Side-chain changes in a minibinder against a bacterial CheW-like domain

Target, a bacterial CheW-like domain-containing protein: MAETTGTSTTKINSYLTFKLGEEEFAAHVGKVLNILEMTKITDVPRAPEYMKGVINLRGSVLPVVDTRIKFGMTPTEFTPNTCIVVMDIDLEGESVHVGALVDSVQAVIEIDDDKILPPPSLGTRYRSEFIVGVANVNDTFIMLLNMDEVFSTDEIVDLHERTVESTMDGTAPAAE

Starting design, a minibinder of 76 residues: GSEFEEFDEDFDEEAYEEMLEEMEEALEEYADRDPEQARILYRAIYIIRNLREGGRLEIARQFFEIVRRAIEELLQ

The site on the target was built largely from strands, including Ser14, Leu33 to Ile35, Asp88 and Val105 to Val108. Beside them lay a helical stretch holding Val29 and Gly30, and loops carrying Thr10 to Ile12, Val32 and Glu37. The binder's second helix ran past target Ile12 and the segment from Gly30 to Ile35, while its third helix covered Ser14, Val29 and the strand bearing Val108.

Every structure and every effect on binding described here came from computational prediction, and none was measured. In each round, changes were made to the best design so far, called the incumbent, and the variant was compared with it.

Round 1. Glu73Gln left predicted affinity about the same. Binder Glu73, on the third helix, had only grazed target Thr10, and the glutamine made no lasting contact. A charge at this edge of the interface seemed to matter little, and the starting design remained the incumbent.

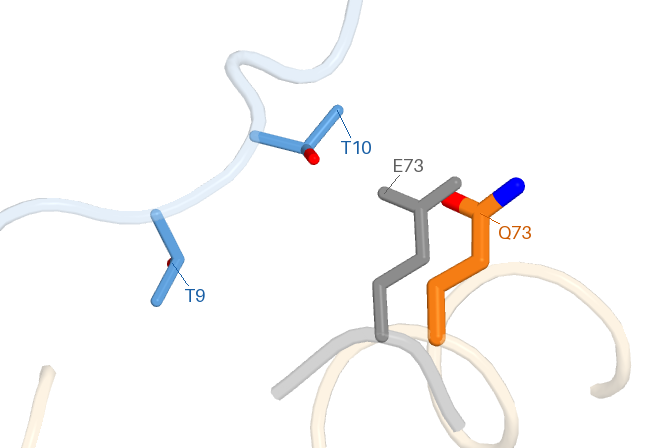
Glu73Gln near target Thr9 and Thr10, with the old side chain in gray, the new one in orange and the target's residues in blue. Throughout, dashed lines are the polar contacts of just the one model drawn; the description keeps to bonds found in a majority of the models.

Round 2. Phe63Ile gave a poorer predicted binder. From the third helix, Phe63 had rested against target Val29 and Val108, whereas the isoleucine variant could not be placed on the target with confidence. Isoleucine is also hydrophobic, but it is shorter and branches near the backbone, so it probably could not fill the space as a flat ring did. Phenylalanine stayed.

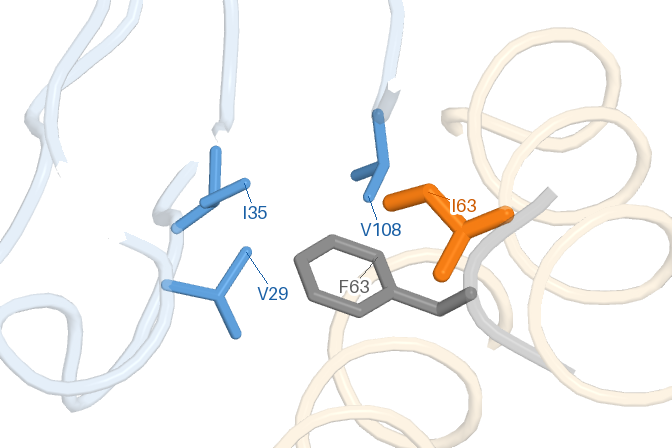
Phe63Ile with target Val29, Ile35 and Val108.

Round 3. With Arg43Tyr and Asn50Gln together, both in the second helix, the design was predicted to bind more weakly. Arg43 had hydrogen-bonded to the backbone of target Gly30, lain against Val32 and Leu33, and formed a salt bridge with Asp88. Binder Asn50 had hydrogen-bonded to target Asn34. The variant had no reliable bound arrangement. Tyrosine cannot form the salt bridge, and glutamine carries its amide farther out, so either could have been responsible. Both were dropped.

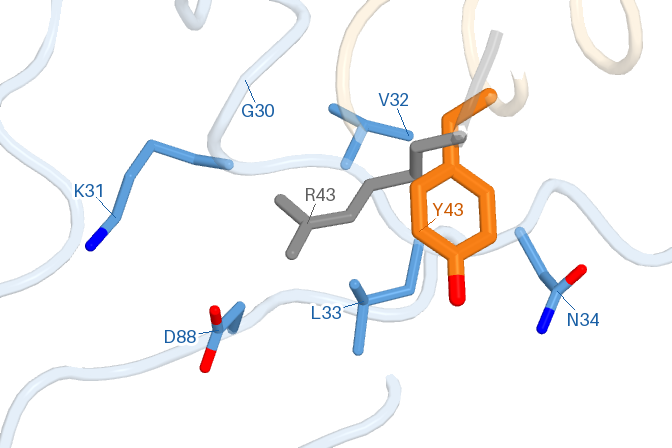
Arg43Tyr beside target Gly30, Val32, Leu33, Asn34 and Asp88.

Round 4. Glu73Trp made no appreciable difference to predicted affinity. The light touch of glutamate on target Thr10 was gone, and the large indole ring found no stable partner. Added hydrophobic surface was apparently of little use at this fringe, and the incumbent stood.

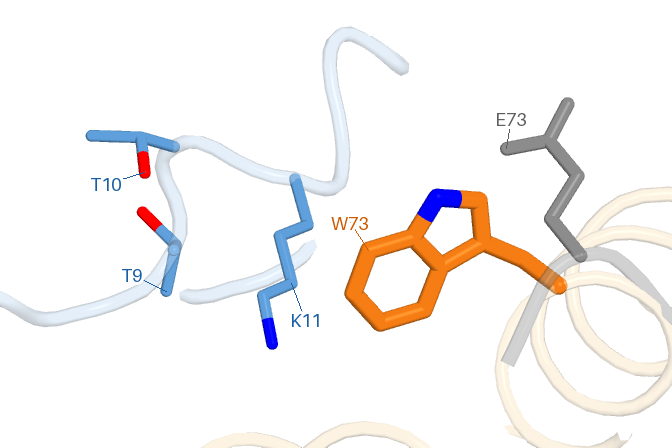
Tryptophan in place of binder Glu73, near target Thr9, Thr10 and Lys11.

Round 5. After Tyr46Gln, the design was about as likely to bind, by the model. Tyr46, on the second helix, had brushed target Leu33 and Asn34. Glutamine kept no regular contact, although binder Ile47 and Phe63 now both reached target Ile35. The ring at position 46 appeared dispensable, but its removal brought no net gain and was not adopted.

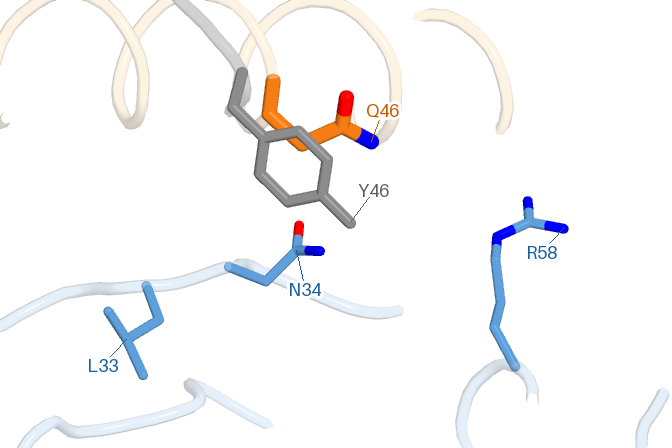
Tyr46Gln with target Leu33, Asn34 and Arg58.

Round 6. Phe63Tyr produced a far better predicted binder. Tyrosine lay against target Val29 and Val108, just as phenylalanine had. It preserved the aromatic ring that isoleucine lacked and added a hydroxyl, but no new hydrogen bond appeared, so the contacts did not explain the size of the gain. The Tyr63 design became the incumbent.

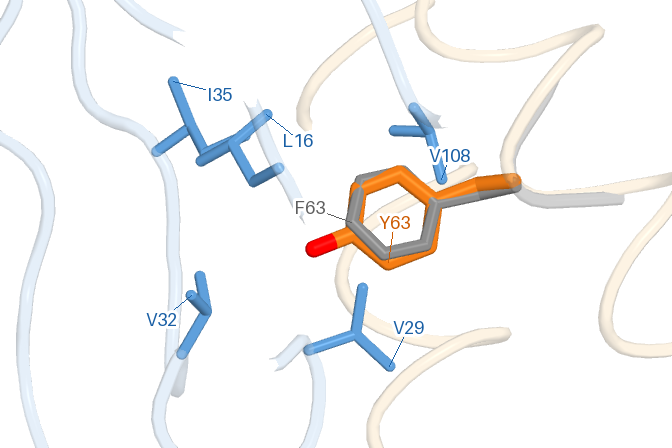
Phe63Tyr among target Leu16, Val29, Val32, Ile35 and Val108.

Round 7. Arg43Tyr combined with Gln62His lowered predicted affinity sharply. In the incumbent, Arg43 bonded to the backbone of target Gly30 and touched Leu33. Gln62, on the third helix, lay along target Ala107 and Val108 and hydrogen-bonded to the Val108 backbone. No dependable complex emerged for the variant. Each change replaced a flexible polar side chain with a ring, which may have put these backbone bonds out of reach, but the effects could not be separated. Neither was kept.

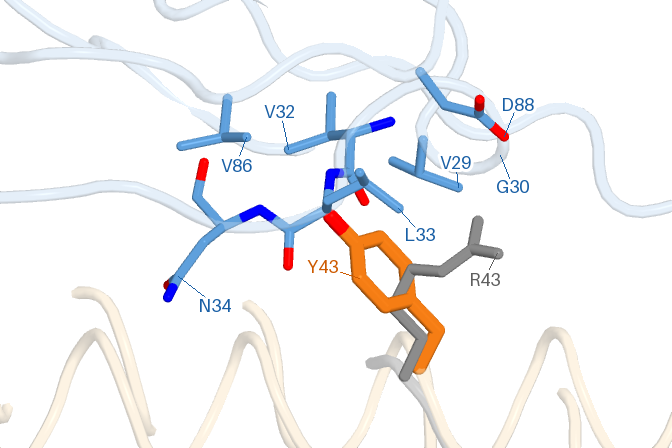
Arg43Tyr, with the variant laid onto the earlier design's pose, near target Gly30, Val32, Leu33 and Asp88.

Round 8. The Ile66Val variant was predicted to bind about as tightly as the incumbent. Ile66, on the third helix, had touched target Ser14 and Val108. Valine, one carbon smaller, retained only Ser14, while binder Glu73 settled against target Thr10. The position evidently tolerated a smaller hydrophobic residue, but the incumbent was retained.

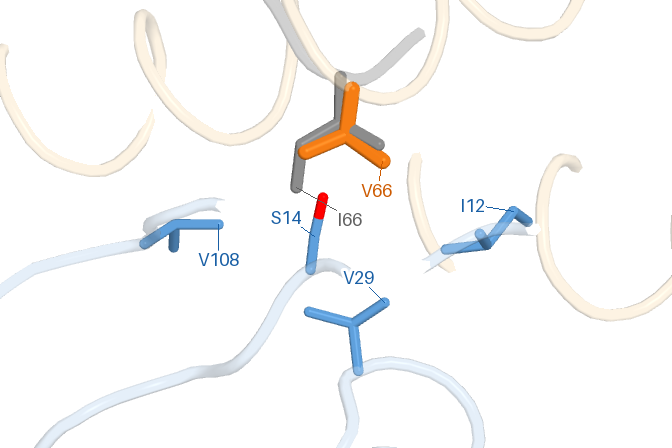
Ile66Val with target Ile12, Ser14, Val29 and Val108.

Round 9. Tyr63Arg made the design much less likely to bind, by the model. The ring that had covered target Val29 and Val108 was lost, and the binder's position became uncertain. Arginine is long enough, but its charge would be poorly accommodated between valines. Together with rounds 2 and 6, this suggested a need for an aromatic ring, which neither length nor hydrophobicity alone could meet. Tyr63 remained.

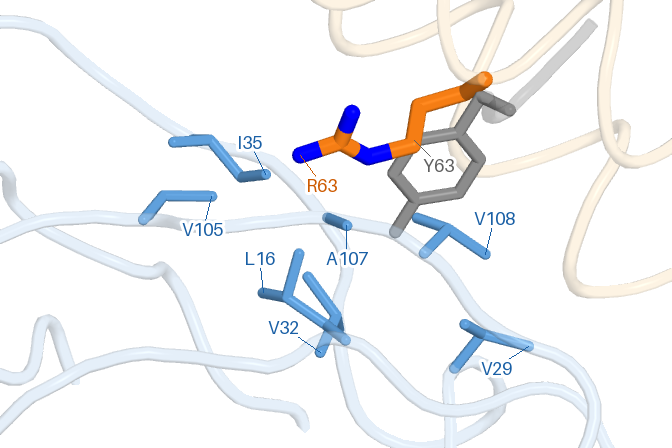
Tyr63Arg among target Leu16, Val29, Val32, Ile35 and Val108.

Round 10. Predicted affinity was far lower when Glu36His and Glu73Asp were made together. Binder position 36, on the second helix, had no persistent target contact before or after, and position 73 lost only its faint contact with target Thr10. These contacts did not account for the loss. An effect on the binder's own helices or charge was possible but unproven, and the pair was discarded.

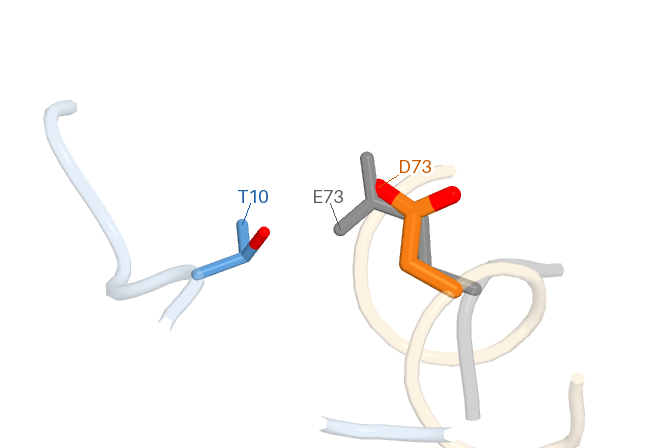
Glu73Asp beside target Thr10.

Round 11. Gln62Tyr, on its own, yielded a much poorer predicted binder. Glutamine had fitted along target Ala107 and Val108 with its amide bonded to the Val108 backbone, and with tyrosine no convincing placement was found. A slender amide suits the exposed backbone of a strand, whereas a bulky ring probably could not make the same bond. That reading also fitted the histidine variant of round 7. Gln62 was preserved.

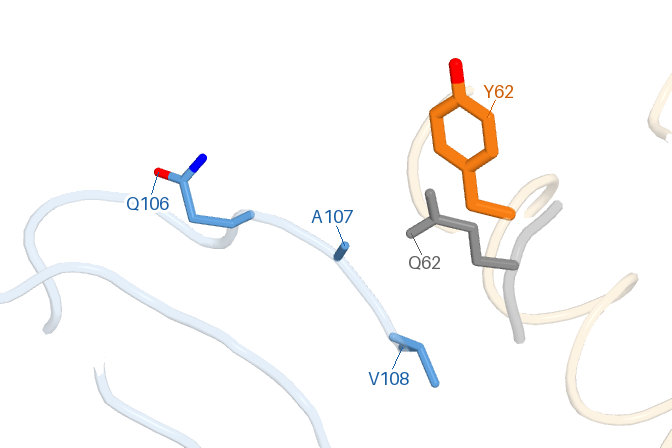
Gln62Tyr alongside target Gln106, Ala107 and Val108.

Round 12. The variant carrying Glu36Phe and Ile59Lys was predicted to bind far more weakly. Binder Glu36 had made no regular contact, while Ile59, on the third helix, had leaned on target Gln106 and Ala107. The variant's bound position was poorly defined. Lysine may have spoiled that packing by introducing a charge, but position 36 had also been altered in round 10, so neither change could be singled out. Both were rejected.

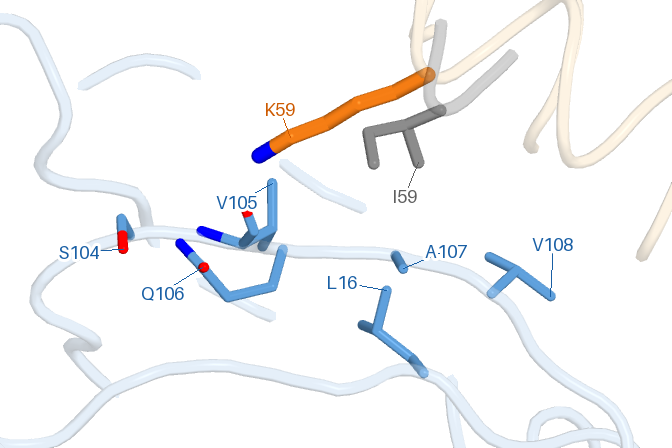
Ile59Lys, with the variant laid onto the earlier design's pose, near target Val105, Gln106, Ala107 and Val108.

Round 13. Arg39Glu with Ile66Val gave a predicted binder on a par with the incumbent. Position 39, on the second helix, engaged the target with neither charge. Val66 again kept target Ser14 and gave up Val108, and binder Glu73 again met target Thr10. The resemblance to round 8 implied that the charge reversal had little effect. Nothing was carried forward.

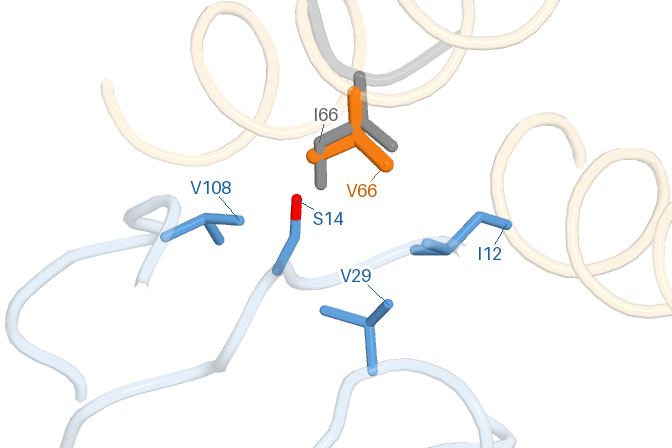
Ile66Val near target Ile12, Ser14, Val29 and Val108.

Round 14. Gly54Gln and Ile66Val together raised predicted affinity. Gly54, at the end of the second helix, had scarcely reached target Glu37. Glutamine lay against that residue and hydrogen-bonded to the backbone of target Ile35, while Val66 touched Ser14 as in earlier variants. Elsewhere, binder Ile40 lost contact with target Ile12, and binder Arg56 lost its salt bridge to target Glu37. Since Ile66Val alone had been neutral, the gain probably came from Gln54, which supplied a hydrogen-bonding side chain where there had been none. Both changes entered the new incumbent.

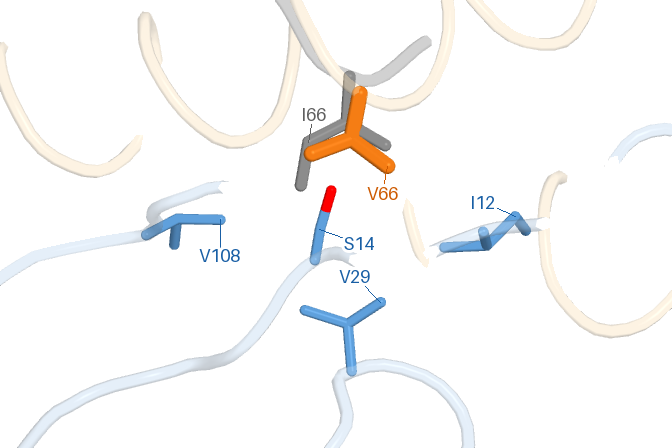
The Ile66Val change with target Ile12, Ser14, Val29 and Val108.

Round 15. Predicted affinity was essentially unchanged by Tyr46His. Tyrosine had skimmed target Leu33, Asn34 and Arg58, and the smaller histidine skimmed just Leu33 and Asn34. As with glutamine in round 5, this peripheral position seemed to accept a different polar residue freely. The incumbent kept Tyr46.

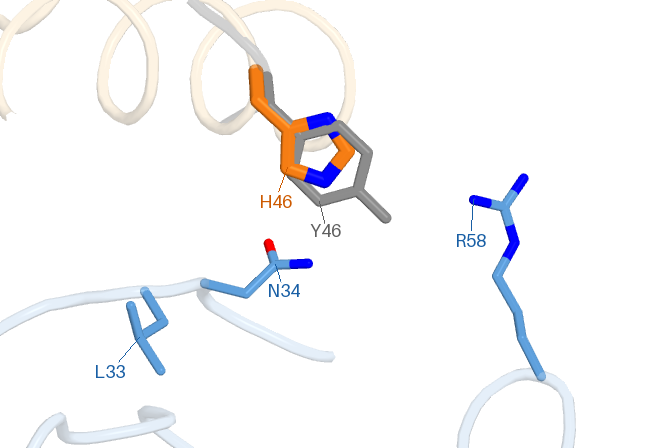
Tyr46His next to target Leu33, Asn34 and Arg58.

Round 16. Leu51Asn paired with Gln54Asn was a poorer predicted binder. Leu51, on the second helix, had packed against target Ile35, but Asn51 only grazed Asn34 and Ile35. Asn54 still touched target Glu37 but lacked the bond to the Ile35 backbone, plausibly because it was one methylene too short. Regained contacts of binder Ile40 with target Ile12, and of binder Ile59 with target Ala107, did not compensate. Both changes loosened the hold on Ile35, so their shares were unknown, and neither was adopted.

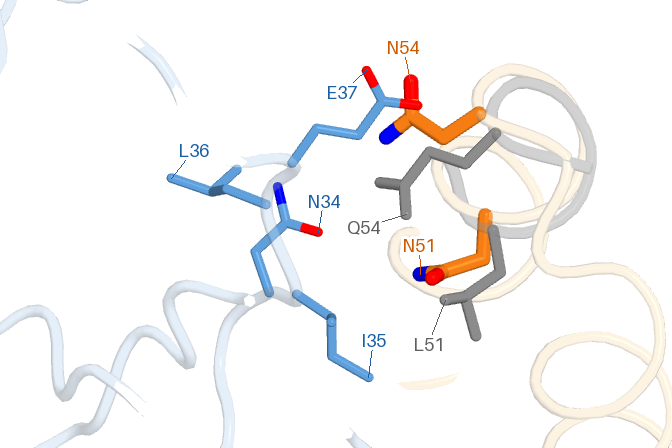
Leu51Asn and Gln54Asn with target Asn34, Ile35, Leu36 and Glu37.

The best design overall was that of round 14, carrying Gly54Gln, Phe63Tyr and Ile66Val. It was predicted to bind far more tightly than the starting design, and its interface was modelled with confidence.

Final design: GSEFEEFDEDFDEEAYEEMLEEMEEALEEYADRDPEQARILYRAIYIIRNLREQGRLEIARQYFEVVRRAIEELLQ

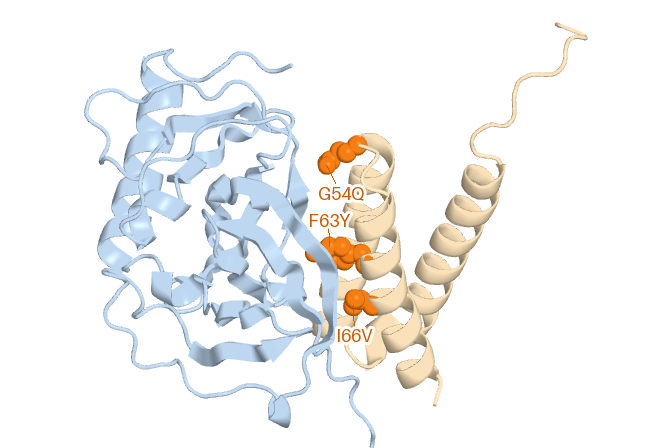
The whole final complex, with the target in pale blue, the binder in pale orange and the side chains that differ from the start as orange spheres.

For this target, the predictions favored hydrophobic packing flanked by hydrogen bonds to the target's backbone. The clearest preferences were for an aromatic ring at binder position 63, best of all tyrosine, against target Val29 and Val108, and for glutamine at 62, bonded to the Val108 backbone. Glutamine at 54, long enough to reach the backbone of target Ile35, also appeared favorable. Position 66 accepted either isoleucine or valine against target Ser14.

The rest of the modelled interface paired binder Arg43 with target Asp88, binder Asn50 with target Asn34, and binder Leu51 and Ile59 with target Ile35 and the Val105 strand, respectively. These were changed only in pairs, so the case for keeping them was less direct. Binder Ile40 on target Gly30, binder Ile47 on target Val32 to Asn34, and a salt bridge from binder Arg69 to target Glu110 were never tested.

The predictions argued against losing the ring or adding a charge at 63, placing a bulky ring at 62, and shortening 51 and 54 together to asparagine. They offered little to gain at 39, 46 or 73, and they advised caution at 36, where both paired variants had much lower predicted affinity even though Glu36 made no steady contact with the target.